Q: The target is a peptidase C39 domain-containing protein from Dermacoccus: MTEPDQVQGADWEAWRTVGCGVEALHHVLTQADVDVNLNEVLRAALAADGYDDALGWRHRALVEVAAAHGVPGEIVSGLDVDTLTHNGGAVWLVSVTAPEQFACTHLVAPDSRDGRLDVFWPQVHPQFGGRFLADPRWFGPKMTGRGTQFEVSA

The starting binder is a nanobody: QVQLQESGGGLVQAGGSLRLSCAASGRTLSTYAIGWFRQAPGKEREFVATVEWKEGITVYADFVKGRFTLSRDNAKNMVYLQMNSLKPEDTAVYYCGAIPSTAFFPSVSAVDYWGQGTQVTVSS

Co-folded model of the target and the binder:
Amino acid sequence: MTEPDQVQGADWEAWRTVGCGVEALHHVLTQADVDVNLNEVLRAALAADGYDDALGWRHRALVEVAAAHGVPGEIVSGLDVDTLTHNGGAVWLVSVTAPEQFACTHLVAPDSRDGRLDVFWPQVHPQFGGRFLADPRWFGPKMTGRGTQFEVSA
Amino acid sequence: QVQLQESGGGLVQAGGSLRLSCAASGRTLSTYAIGWFRQAPGKEREFVATVEWKEGITVYADFVKGRFTLSRDNAKNMVYLQMNSLKPEDTAVYYCGAIPSTAFFPSVSAVDYWGQGTQVTVSS
């Protein structure tokens, strides 16, 4: 069966340039001590109908994948940077605006410390992405207002 | 329209400190974030830290982890990089760069104006 085989054969290298949601979710799962690689997360997210050419990675599908690994999450709207900075101990996946050359909204994983944000920014292209310790005033204007709060065991 | 001049590089022993200075000038300076980048031998130039000129908003690369602190003096048109707890791997040419405040990432490709660079060498 060509289509089922192609889905099972989905590979991170082929998806890397649009894989921000998968890379960010993998980071969240790694912070929760889940032993899973990028290909496994990619395939689970695709099996959950997680990617759309117009919308990008669906938050609901990413929440479903995380829940299957014992990491519950709750989708939040109206999310602002103040909420992020006041909820230390939670792990976030946050939608941010992206340059016009991206087809979809970019997903990142910020964490609050010392009044600053430690932002995991997926490497969609070799010249983009990385980890940054950022003033919330730098990060806040990039936020779309949509995100997911994941509960990592305390 | 922005001109940048670095100073303060030199030789220092591991664990030591240096302060780099960037003198900035230009009519459009307030529309930029001014920051530091570095290029180690045989490596690509990489982002270290930026401070937005007008409001003082900062972004740091994770690898500096509080060892480096960026500050500015708008009265003197200066941006400073205080580097503490220096390691041999911090050896590089350090460049001051101006990035439009509207840039999506603080990346090398986003830099509009560069200084000439200042050498920092950390001996083991």

Where do they meet?

A: The target offers a strand around F132, helical R137, W138 and K142, and loop residues P99, W121 and D135. The nanobody's CDR2 and adjoining framework follow the strand, while CDR3 lies against W121. Numbering is sequential along each chain, not by antibody convention. All structures and binding verdicts here are computed, not measured.

Q: Each step mutates the binder and is compared with the best design so far. What do T58→S and V59→F in CDR2 do?

A: The calculation strongly disfavors them. V59 sat against target F132, A134 and W138, and T58 made a backbone hydrogen bond to target D135. No reliable pose emerges, perhaps because phenylalanine overfills valine's space.

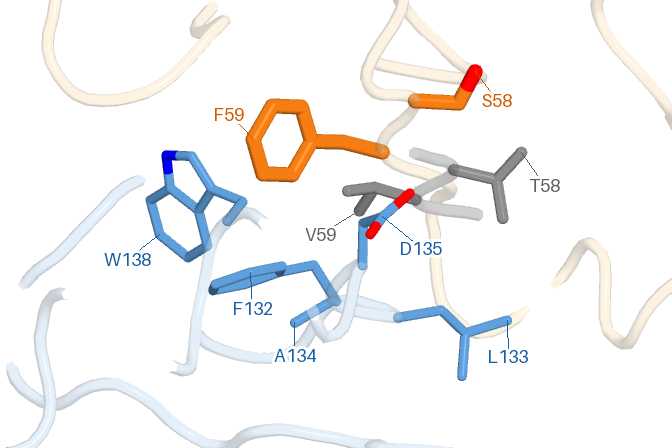
T58→S and V59→F near target F132, D135 and W138, with old side chains gray, new ones orange and target residues blue. The close-ups each come from a single predicted structure, whose polar contacts are dashed; a bond that most other predictions lack is treated as absent in the text.

Q: And F104→N with F105→E, in CDR3?

A: These are predicted to be very damaging. Both rings touched target W121, with F104 also reaching target P99. Polar replacements probably suit this greasy surface poorly, and the binder finds no dependable position.

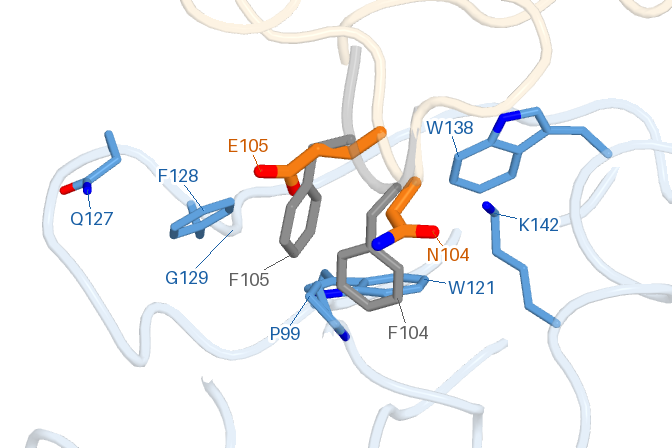
F104→N and F105→E, overlaid on the earlier pose, near target P99, W121 and F128.

Q: What about G56→A and T58→I in CDR2?

A: They are predicted to be tolerated, and the start remains the reference. Alanine only grazes target R137, as glycine did. I58 keeps the backbone bond to target D135, which needs no side-chain hydroxyl.

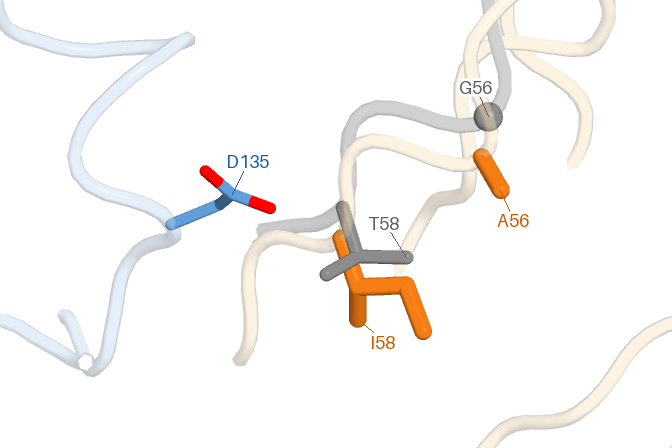
G56→A and T58→I with target D135.

Q: How do F104→L and F105→L fare?

A: The modelled interface improves, and both carry forward. L104 gives up target T97 and A98 but keeps P99, W121 and the backbone bond to K142, against which it now also rests. L105 trades target G129 for F132 and W138. Leucine may nestle among these aromatics better than a flat ring.

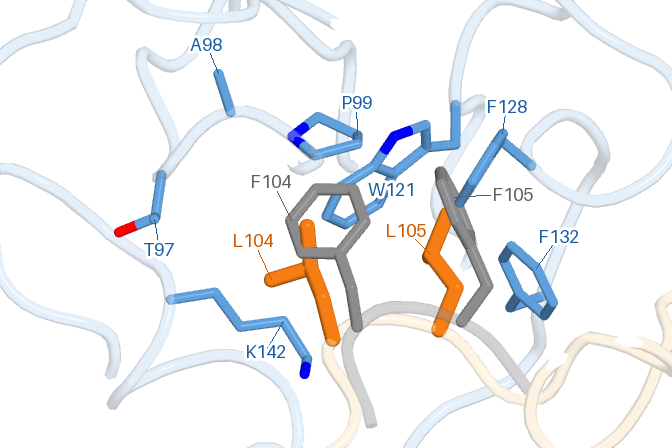
F104→L and F105→L among target P99, W121, F132 and K142.

Q: What follows from L105→Y and S107→T in CDR3?

A: The modelled interface deteriorates sharply, leaving no trustworthy pose. S107 only brushed target Q127, so the likelier problem is tyrosine bringing bulk and a hydroxyl into leucine's aromatic niche.

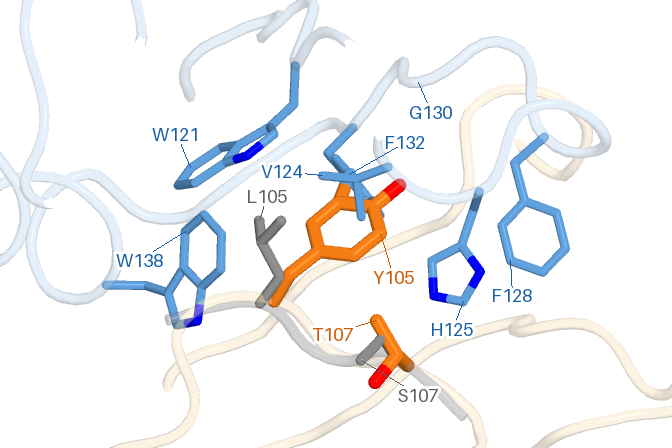
L105→Y and S107→T near target W121, F128, F132 and W138.

Q: And G56→Y with I57→M, in CDR2?

A: The pair is heavily disfavored by the calculation. I57 lay against target D135, R137 and W138, but the variant has no convincing placement. Replacing glycine with a large ring could crowd this loop.

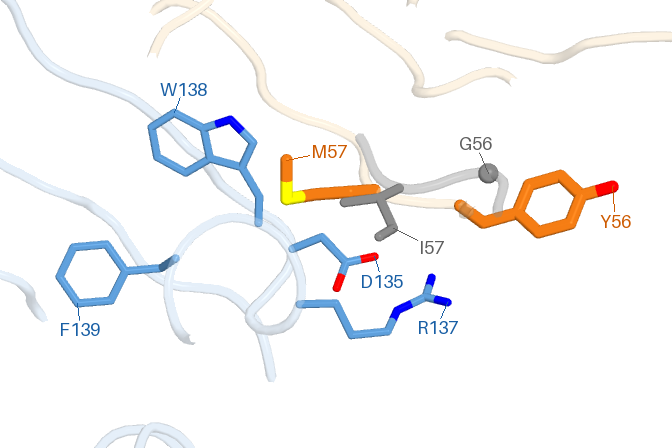
G56→Y and I57→M, overlaid on the earlier pose, near target D135, R137 and W138.

Q: What about V59→W and L104→N?

A: Severe damage is predicted, with no reliable pose. Tryptophan may be too large beside target F132, and asparagine too polar beside target W121. Either could suffice.

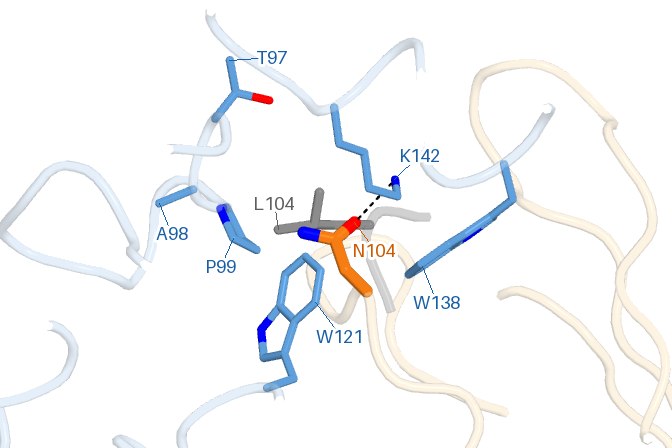
L104→N near target P99, W121 and K142.

Q: How do L105→W and S107→Q compare?

A: The calculation strongly disfavors them. Yet W105 keeps leucine's partners and adds target G129, while Q107 settles against target F128. These contacts do not explain the loss: touching more need not mean fitting better.

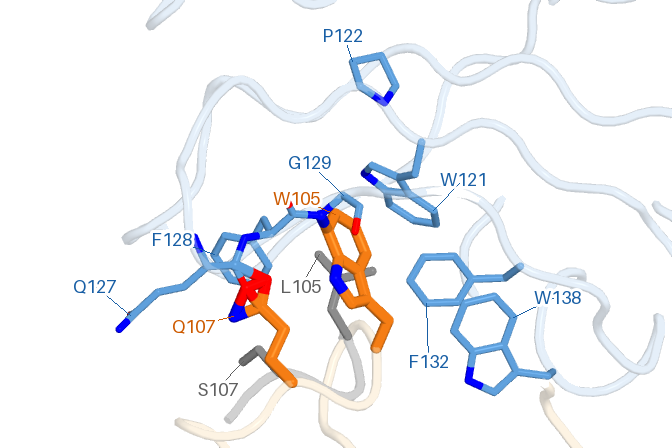
L105→W and S107→Q near target W121, F128 and F132.

Q: And I57→P with L105→M?

A: The modelled interface deteriorates badly, and the pose becomes uncertain. Proline may distort the backbone just before binder residue 58 bonds to target D135. Methionine's share is unknown.

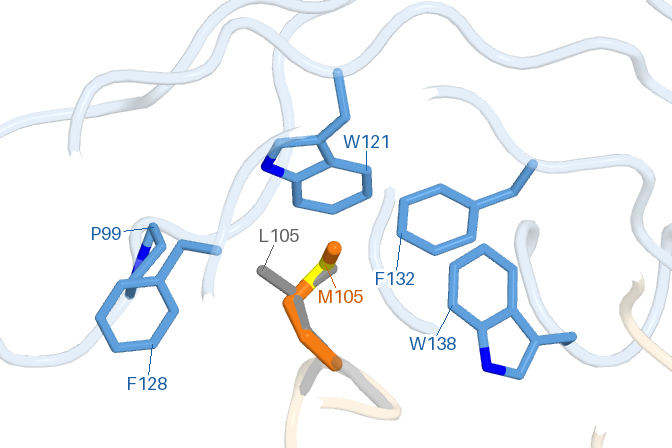
L105→M, overlaid on the earlier pose, near target W121, F132 and W138.

Q: What do I57→F and L105→A do?

A: They are predicted to be damaging. F57 retains isoleucine's partners, but A105 reaches only target W121, losing F128, F132 and W138. Alanine seems too short, even though binder E52 and P106 now touch target W138.

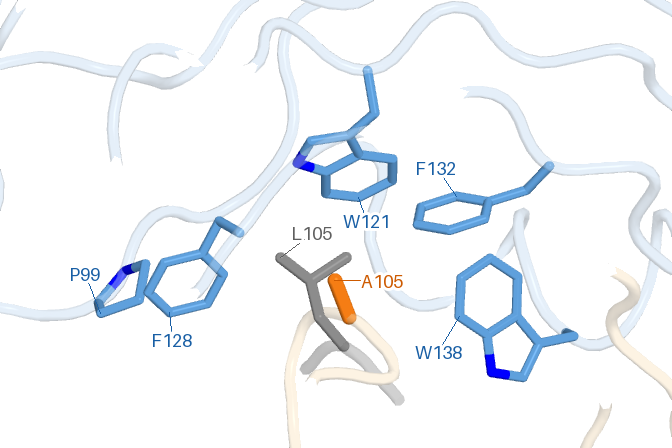
L105→A near target W121, F128, F132 and W138.

Q: What about L104→F and S109→Y in CDR3?

A: The calculation disfavors them. F104 regains target T97 and A98 but no longer leans on K142, although the backbone bond survives. Y109 presses on target Q127, which serine hardly reached. Neither can be blamed alone.

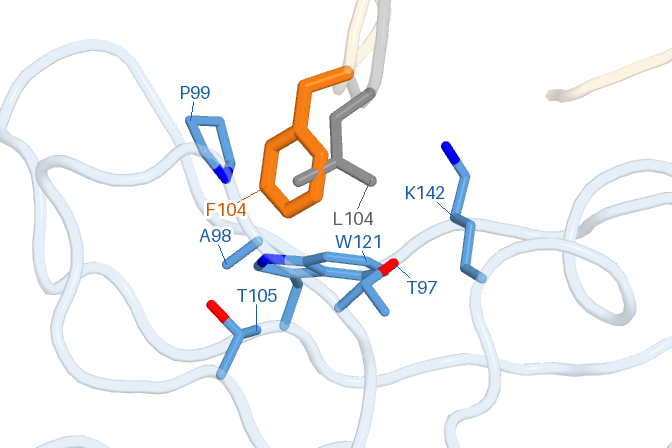
L104→F near target T97, A98, P99 and K142.

Q: And E55→Q with T58→W, in CDR2?

A: These are predicted to be advantageous and join the best design so far. Q55 gains a backbone hydrogen bond to target R137, which glutamate only skimmed. W58 keeps the backbone bond to target D135, adds hydrogen bonding to it, and spreads over R116, L133 and A134. Its broad ring plausibly covers surface that threonine could not.

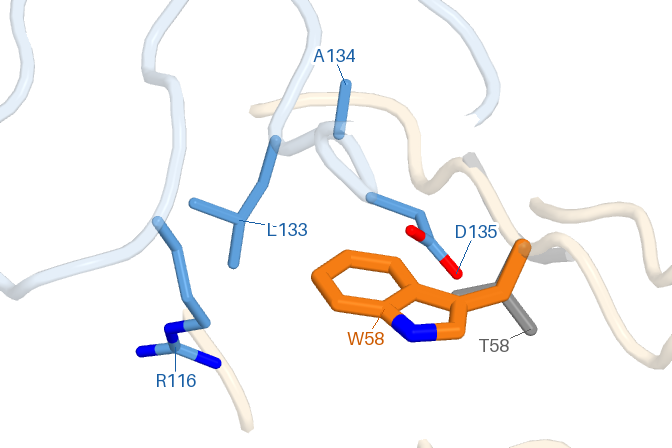
T58→W beside target R116, L133, A134 and D135.

Q: How do I57→P and L105→I fare?

A: The modelled interface deteriorates greatly, with no credible pose. Proline may again disturb the stretch beside target D135, so this says little about isoleucine at binder position 105.

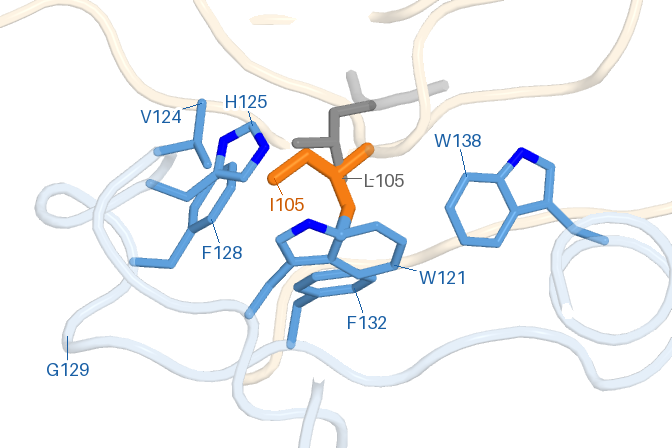
L105→I near target W121, F132 and W138.

Q: What about G56→D and V59→L?

A: They are predicted to be neutral and are not kept. D56 forms a backbone bond to target R137 while binder Q55 loses its own, apparently an even trade. L59 touches the same target residues as valine.

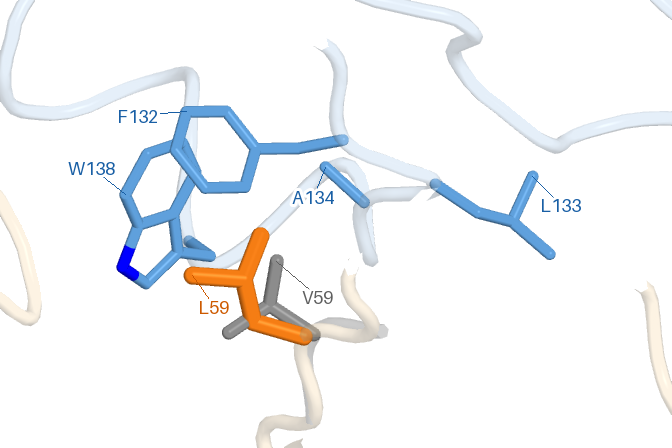
V59→L against target F132, A134 and W138.

Q: And I57→T with L104→M?

A: The calculation shows little change, so neither carries forward. T57, branched like isoleucine, holds target D135, R137 and W138. Flexible, nonpolar M104 preserves contact with target W121 and K142.

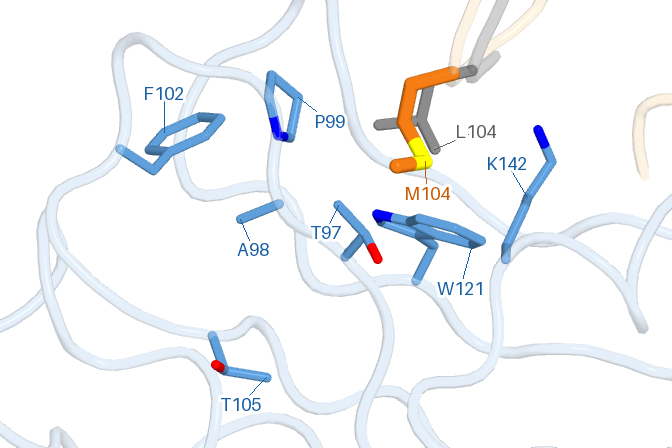
L104→M near target P99, W121 and K142.

Q: What do A33→F in CDR1 and T102→S in CDR3 do?

A: The calculation favors them, and both are kept. F33 reaches target W138, whereas alanine had no lasting contact. Binder residue 102 has none before or after. Framework D62 also gains a salt bridge with target R131, while binder W58 loses target R116. The new aromatic contact is a plausible cause, though it is not tested alone.

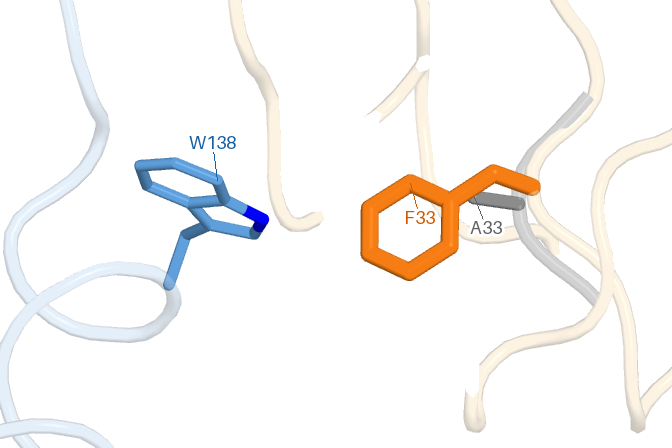
A33→F beside target W138.

Q: What about G56→R and L105→F?

A: They are predicted to be highly damaging, with no dependable pose. G56 now makes a backbone bond to target R137, so arginine could bring crowding and charge repulsion. Phenylalanine at 105 had a pose in the starting binder, which makes arginine the stronger suspect.

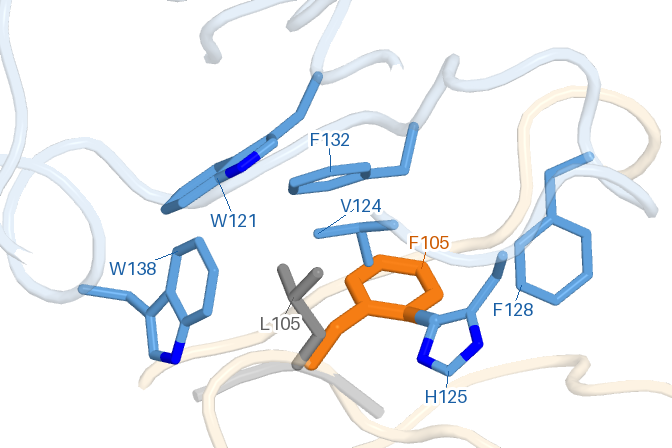
L105→F near target W121, F132 and W138.

Q: And I57→L with L104→V?

A: The modelled interface deteriorates steeply. L57 loses target D135. V104 keeps target P99 and the backbone bond to K142, but no longer rests against W121 or K142, suggesting it is too short.

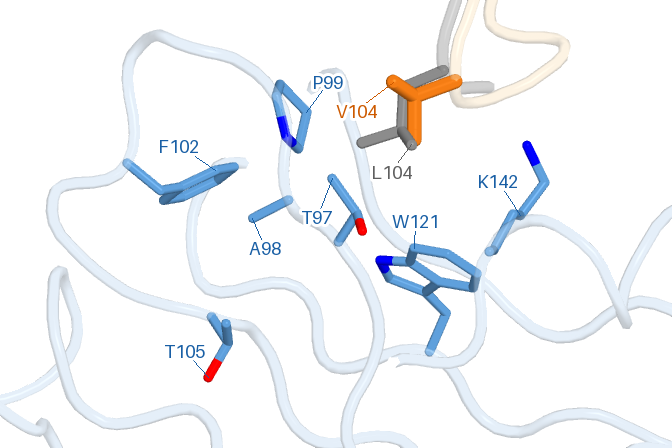
L104→V near target P99, W121 and K142.

Q: Which design comes out best overall?

A: The one carrying A33→F, E55→Q, T58→W, T102→S, F104→L and F105→L. It has a confident modelled interface and is predicted to bind far better than the start: QVQLQESGGGLVQAGGSLRLSCAASGRTLSTYFIGWFRQAPGKEREFVATVEWKQGIWVYADFVKGRFTLSRDNAKNMVYLQMNSLKPEDTAVYYCGAIPSSALLPSVSAVDYWGQGTQVTVSS

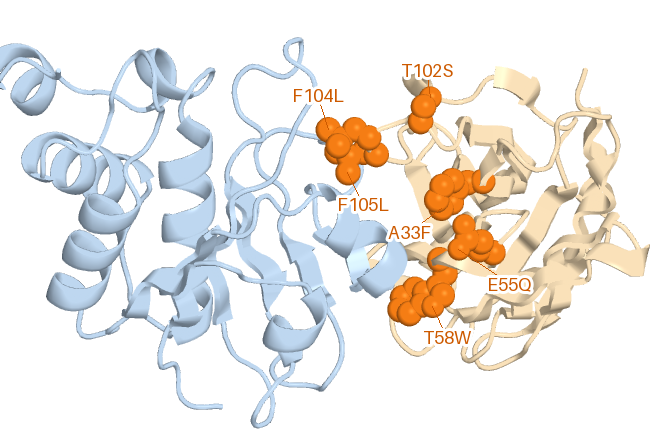
The final complex, with target pale blue, binder pale orange and mutated side chains as orange spheres.

Q: What does this target want from a binder?

A: The predictions favor backbone pairing from binder positions 58, 60 and 62 to target D135, L133 and R131, surrounded by nonpolar contacts. They favor leucines at binder 104 and 105 against target W121, phenylalanine at 33 on target W138, and tryptophan at 58 over the strand. Binder 57 suits isoleucine or threonine, 59 valine or leucine, and 55 glutamine near target R137.

They argue against large residues at binder 56, proline at 57, aromatics at 59, and short or polar side chains at 104 and 105. Because every step pairs two mutations, these individual preferences remain inferences.